The target is the serine/threonine-protein kinase BtrW from Alcaligenaceae.

Target sequence: MPPQPDTLDLVPDQNAVAAALQWLEGIAERDAWPPKLGFGLSLSLDEALTNIVDYAFDDPATAGTPPAVTLHCRQDGTGIALEIVDNGRPHDPTKTPPPVLAASLDEAEIGGHGLRLMRHYLDELRYARSGGRNRLTLVARAG

Starting minibinder sequence: MSEERIRRIREAIAEFLLDLEYFARHVERMEAYGLMSPEQIEVYAEVLEDMFEDFEEDLRRIE

All structures and binding effects described here are computed, and none is measured.

## Trial 1

A14Q+L18I+R29K is predicted to bind better, and all three swaps are carried forward. In the binder's first helix, Lys29 keeps the salt bridge that arginine made with target Asp46 and adds a hydrogen bond to Thr50. Ile18 stays against target His113 but leaves Leu105, while position 14 has no lasting contact before or after. The new hydrogen bond may help, though no swap is tested alone.

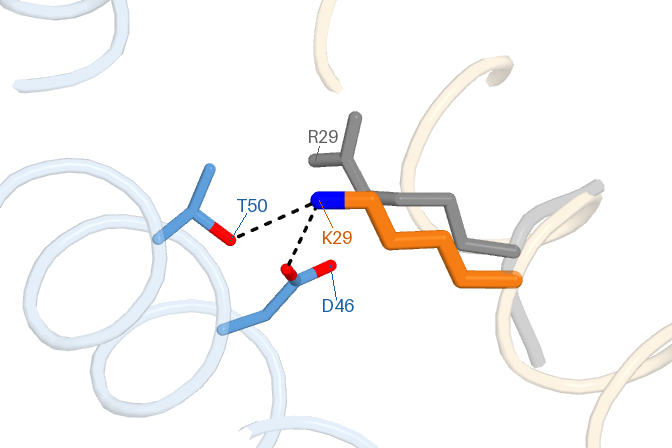
R29K beside target Asp46 and Thr50, with the old side chain gray, the new one orange and target residues blue. Throughout, dashed lines are the polar contacts of just the one model drawn; the text follows the consensus of the predictions, so the two can differ.

## Trial 2

With E15Y, the design is predicted to bind better, and the swap stays. The glutamate in the first helix formed a salt bridge with target Arg116. Tyrosine gives up that charge pair but still lies against Arg116, and also reaches Pro99 and Leu101 in a target loop. Covering these nonpolar side chains with a ring probably outweighs the lost bridge.

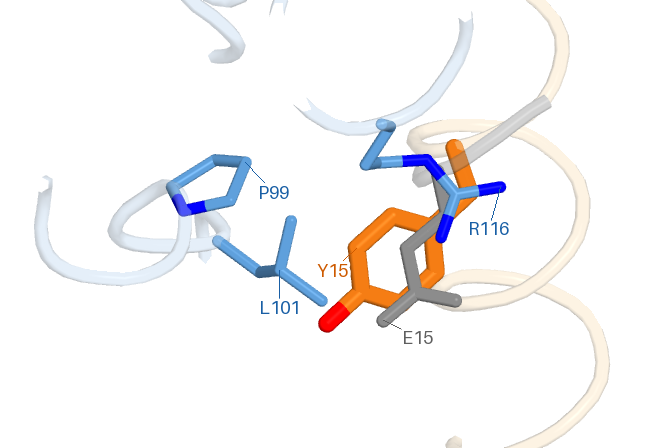
E15Y with target Pro99, Leu101 and Arg116.

## Trial 3

E21S+V47F+D50N is predicted to bind far worse and is dropped. Ser21 loses the glutamate's contact with target Ile110. In the binder's second helix, neutral Asn50 loses the aspartate's salt bridge to target Lys36, and Phe47 meets the same target residues as valine, Phe39 and Tyr121, with much more bulk. Lost contacts or crowding could each contribute.

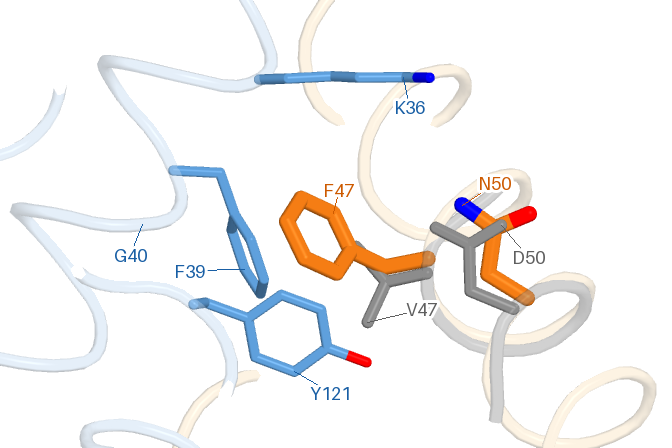
V47F and D50N near target Lys36, Phe39 and Tyr121.

## Trial 4

Y22I is predicted to bind better and joins the best design so far. The tyrosine in the first helix touched target Leu43 and Glu47 and hydrogen-bonded to the Leu43 backbone. Isoleucine gives these up, keeps Gly114 and Leu117, and adds His113. Nearby, binder His26 gains a hydrogen bond to target Ser42, and binder Arg25 gains one to the backbone of target Gly112. A smaller side chain may let the helix settle more closely.

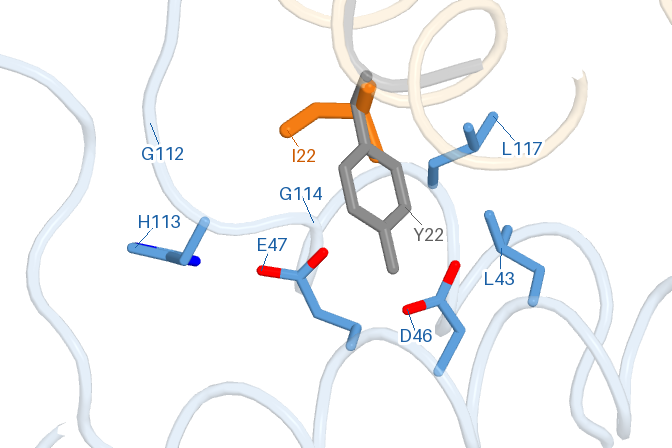
Y22I among target Leu43, Glu47, His113, Gly114 and Leu117.

## Trial 5

R10Q+Y15F+V47R is predicted to bind far worse, so it is set aside. Gln10 loses the arginine's contacts with target Ala103, Ser104 and Leu105. Phe15 keeps target Leu101 and Arg116 but trades Pro99 for His113. Arg47 leaves target Tyr121 and brings a positive charge against Phe39 and the like-charged Lys36. That looks unfavorable, but the three effects cannot be separated here.

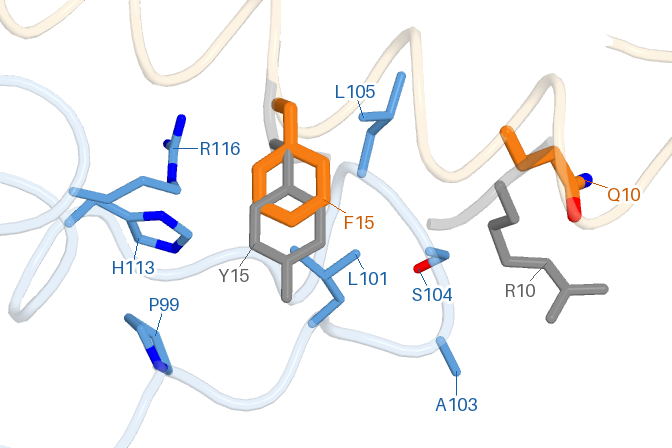
Y15F and R10Q with target Pro99, Leu101, Ala103, Ser104, Leu105, His113 and Arg116.

## Trial 6

M30R is predicted to bind worse and is not kept. The methionine in the first helix rested against target Glu25. Arginine forms a salt bridge with it, hydrogen-bonds to Ser42 and touches Phe39, while binder Arg10 loses contact with the target's Ala103 to Leu105. The local gains do not explain the result, although shielding a charge from water may cost more than the new bonds return.

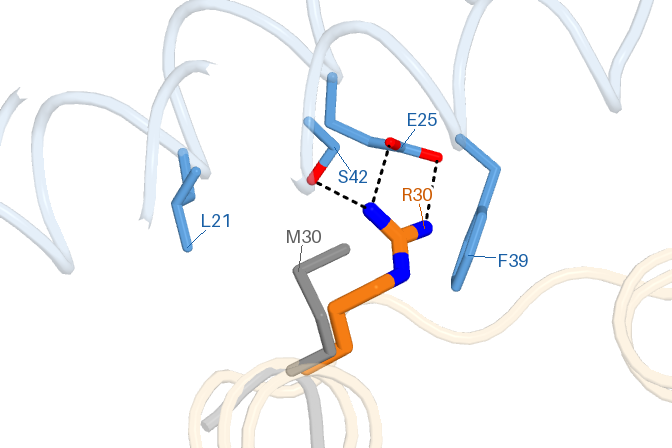
M30R near target Leu21, Glu25, Phe39 and Ser42.

## Trial 7

The design with V27A+V43L+D50E is predicted to bind better and becomes the best design so far. In the second helix, Leu43 keeps target Pro35 and exchanges Phe39 for Lys36. Glu50 preserves the salt bridge to Lys36 but loses a hydrogen bond to target Tyr121. Binder position 27 makes no stable contact either way. The longer side chains may fit better around Lys36, though the credit belongs to the set.

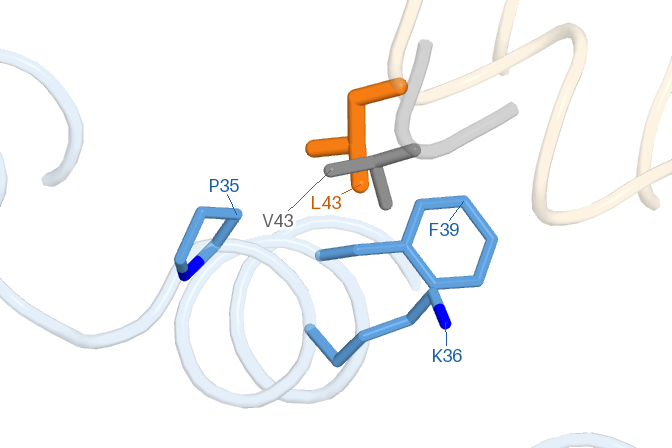
V43L beside target Pro35, Lys36 and Phe39.

## Trial 8

I22V is predicted to bind about the same, and Ile22 stays. Valine keeps target Gly114 and Leu117 and touches Glu47 in place of His113. Both compact, branched side chains seem to suit the site where tyrosine does less well.

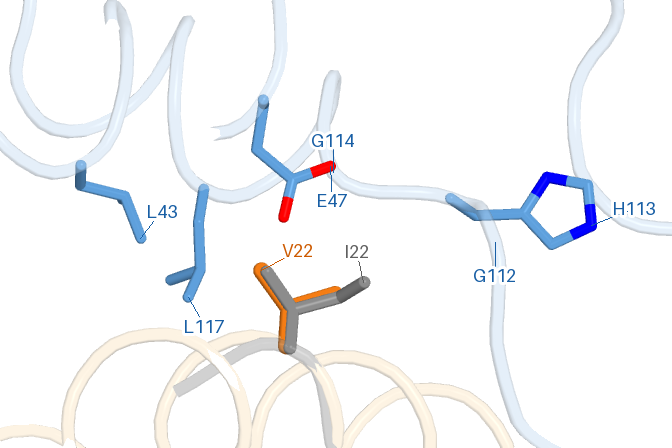
I22V with target Glu47, His113, Gly114 and Leu117.

## Trial 9

Predicted binding is essentially unchanged by L17K, which is not adopted. Lysine in the first helix touches target Ile110 just as leucine does. Its carbon chain can probably supply that contact while the charged tip stays in water.

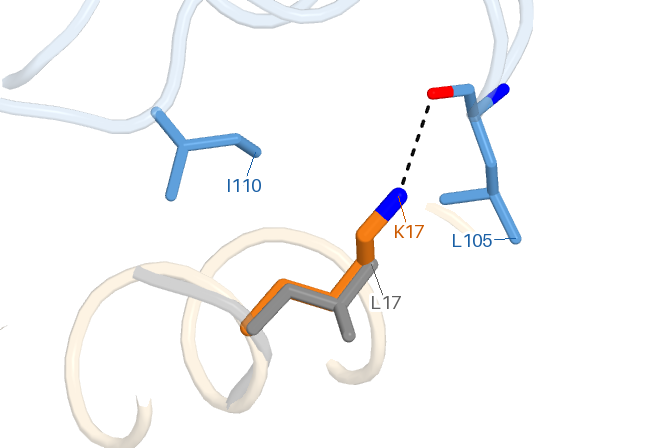
L17K near target Leu105 and Ile110.

## Trial 10

Y33I is predicted to bind about as well, and the tyrosine remains. Near the end of the first helix, isoleucine keeps target Ala18 and Leu21 and the backbone hydrogen bond to Gln22. It leaves Val17 but now leans on Gln22. This patch apparently accepts a nonpolar side chain without a ring.

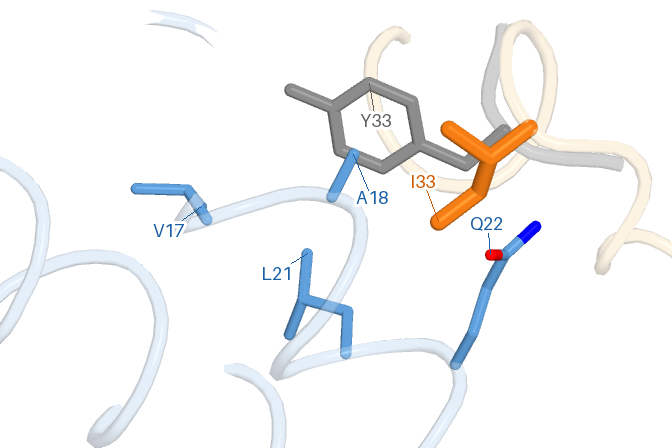
Y33I against target Val17, Ala18, Leu21 and Gln22.

## Trial 11

V47K is predicted to bind far worse and is discarded. Valine sits against target Lys36 and Phe39, whereas lysine touches only Phe39. Binder Arg10 also loses its loop contacts. A long, positive side chain probably fits poorly between an aromatic ring and another lysine. This single swap suggests that position 47 could also account for much of the loss in trials 3 and 5, where larger residues replace valine.

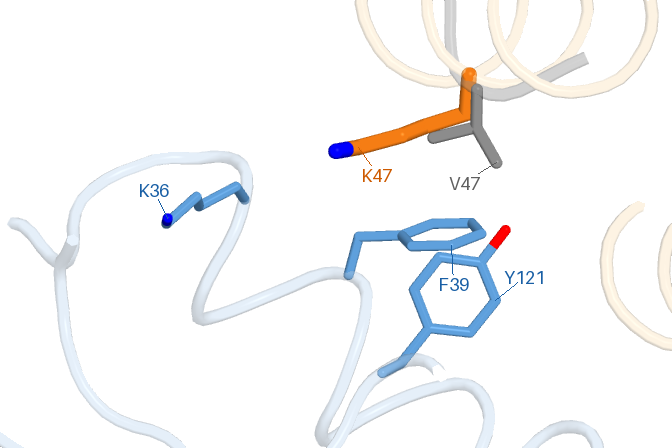
V47K near target Lys36, Phe39 and Tyr121.

## Trial 12

I18M+Y33R+L43A is predicted to bind far worse, and none of it is retained. Met18 shifts from target Pro99 to Leu105 and His113. Arg33 keeps target Ala18 and hydrogen-bonds to Gln22 but loses Val17 and Leu21, and Ala43 reaches target Pro35 but no longer Lys36. Thinner nonpolar coverage at two sites is a plausible cause, without singling out one swap.

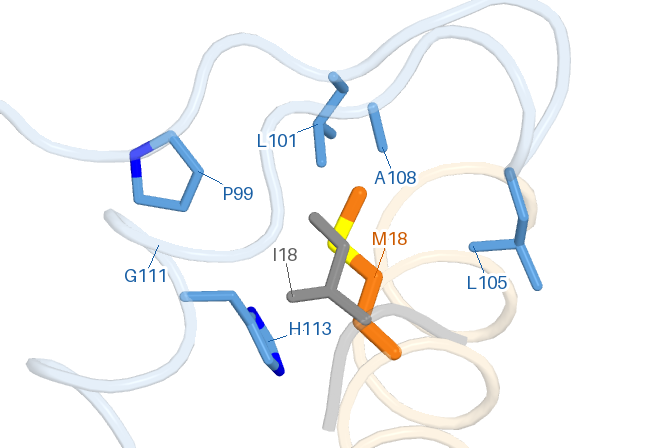
I18M with target Pro99, Leu105 and His113.

## Trial 13

L35M makes no clear difference to predicted binding, so leucine stays. In the loop between the binder's helices, both residues touch target Leu21, Gln22 and Glu25, as might be expected of nonpolar side chains of similar size. Binder Tyr33 loses its backbone hydrogen bond to target Gln22 without evident cost.

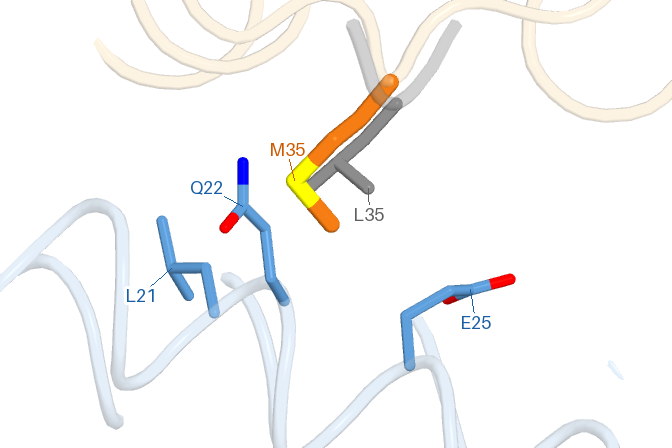
L35M beside target Leu21, Gln22 and Glu25.

## Trial 14

M30R+Q40K+E46S is predicted to bind about the same and is not carried forward. Where methionine only grazes the target, Arg30 pairs with Glu25 and hydrogen-bonds to Ser42. In the second helix, Lys40 turns the glutamine's hydrogen bond with target Glu25 into a salt bridge, while Ser46 replaces the glutamate's salt bridge to target Lys36 with a hydrogen bond. Gains and losses may cancel. M30R alone is unfavorable in trial 6, but on an earlier design.

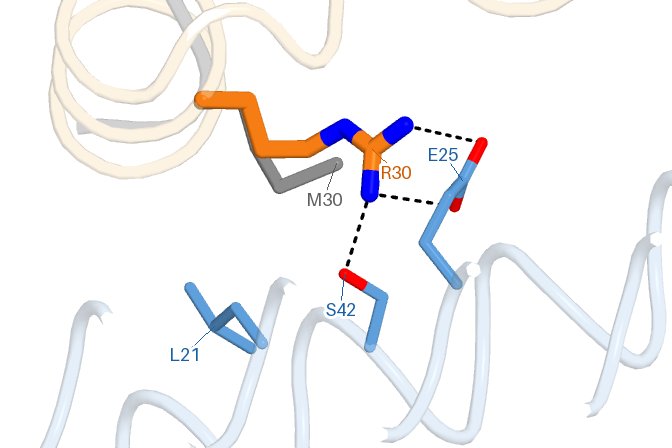
M30R with target Leu21, Glu25 and Ser42.

## Trial 15

With I18L, the design is predicted to bind much as before, and Ile18 is kept. Both isomers touch target Pro99, so the branching seems unimportant. This return to the starting residue hints that L18I is not the main source of the gain in trial 1.

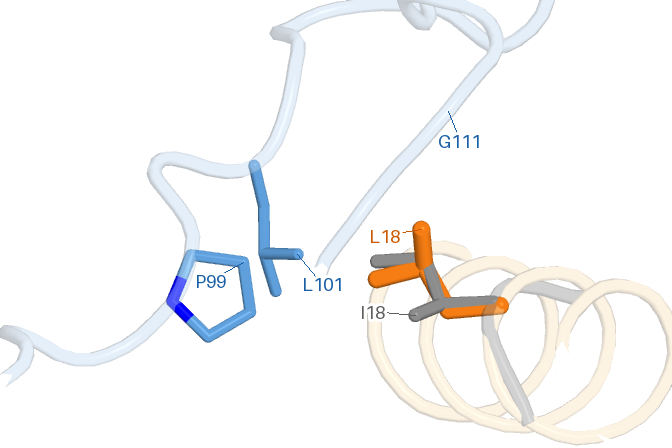
I18L near target Pro99, Leu101 and Gly111.

## Trial 16

F23L is predicted to bind worse, so phenylalanine stays. Both residues contact target Phe39 from the first helix, and binder Leu43 now touches it too. No partner is lost, but a flat aromatic ring probably covers Phe39 better than the smaller leucine can.

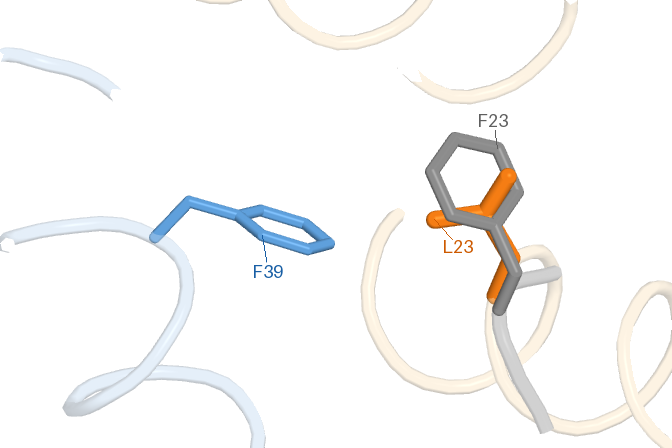
F23L against target Phe39.

## Trial 17

E11A leaves predicted binding about level and is not taken up. The glutamate in the first helix lies against target Leu101, which alanine only brushes. That contact seems to contribute little.

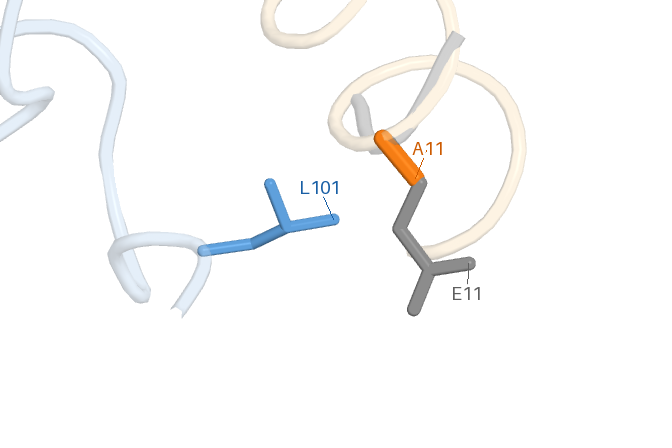
E11A beside target Leu101.

## Trial 18

R10V is predicted to bind about equally well, and arginine remains. Valine loses the hydrogen bond to the backbone of target Ala103 and the contacts with Ala103, Ser104 and Leu105. These therefore appear dispensable, and their disappearance in earlier trials is unlikely to explain the poorer predictions there.

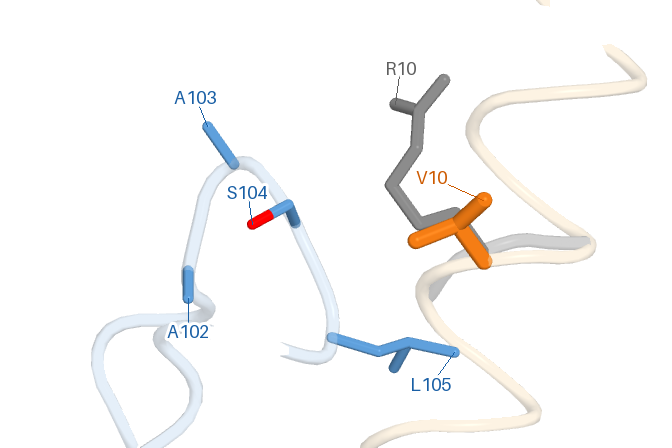
R10V near target Ala103, Ser104 and Leu105.

## Trial 19

D19E is predicted to bind worse and is left out. Glutamate in the first helix keeps the salt bridge to target Arg116 but loses the aspartate's contact with Leu117. Elsewhere, binder Asp58 gains a bridge to Arg116, binder Val47 and Glu50 reach target Tyr121, and binder Arg10 leaves the loop. With the charge unchanged, the extra length may disturb the fit.

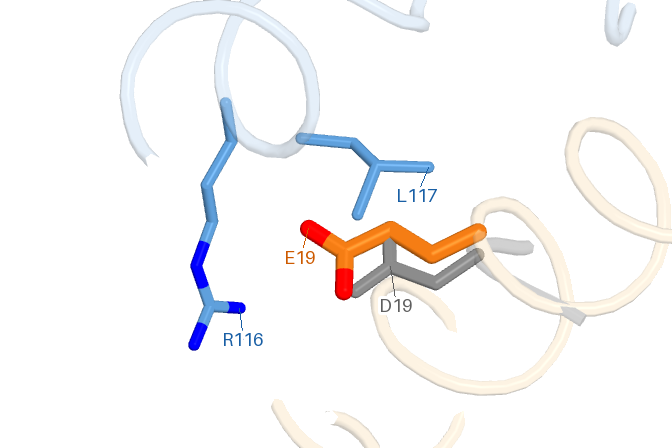
D19E with target Arg116 and Leu117.

## The overall best

The best design is the one from trial 7, which is predicted to bind far better than the start. It carries A14Q+E15Y+L18I+Y22I+V27A+R29K+V43L+D50E.

Final sequence: MSEERIRRIREAIQYFLIDLEIFARHAEKMEAYGLMSPEQIELYAEVLEEMFEDFEEDLRRIE

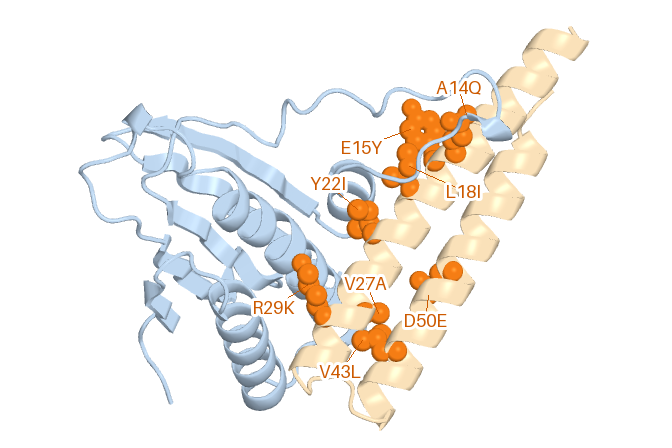
The whole final complex, with the target pale blue, the binder pale orange and side chains that differ from the start as orange spheres.

## What the target wants

Along the binder's first helix, the predictions favor tyrosine over glutamate at position 15, against target Pro99, Leu101 and Arg116. They favor a short acid at 19 for target Arg116, isoleucine or valine at 22 by target Gly114 and Leu117, and an aromatic ring at 23 against target Phe39. Binder His26 and Lys29 bond with target Ser42, Asp46 and Thr50, and binder Gln14 ends up against the target loop around Leu101, though none of the three is tested alone.

On the second helix, the predictions favor small, nonpolar valine at 47 beside target Lys36 and Phe39. Binder Leu43, Glu46 and Glu50 surround that lysine, though they are only varied in combinations. Target Leu21 is covered by binder positions 33 and 35, where either nonpolar residue tried serves. Positions 10, 11 and 17 tolerate their single swaps.

The predictions argue against positive charge, and probably bulk, at binder position 47, and against tyrosine at 22, leucine at 23, glutamate at 19 and arginine introduced alone at 30. An added salt bridge does not reliably improve predicted binding here, and side-chain size and fit seem to matter more.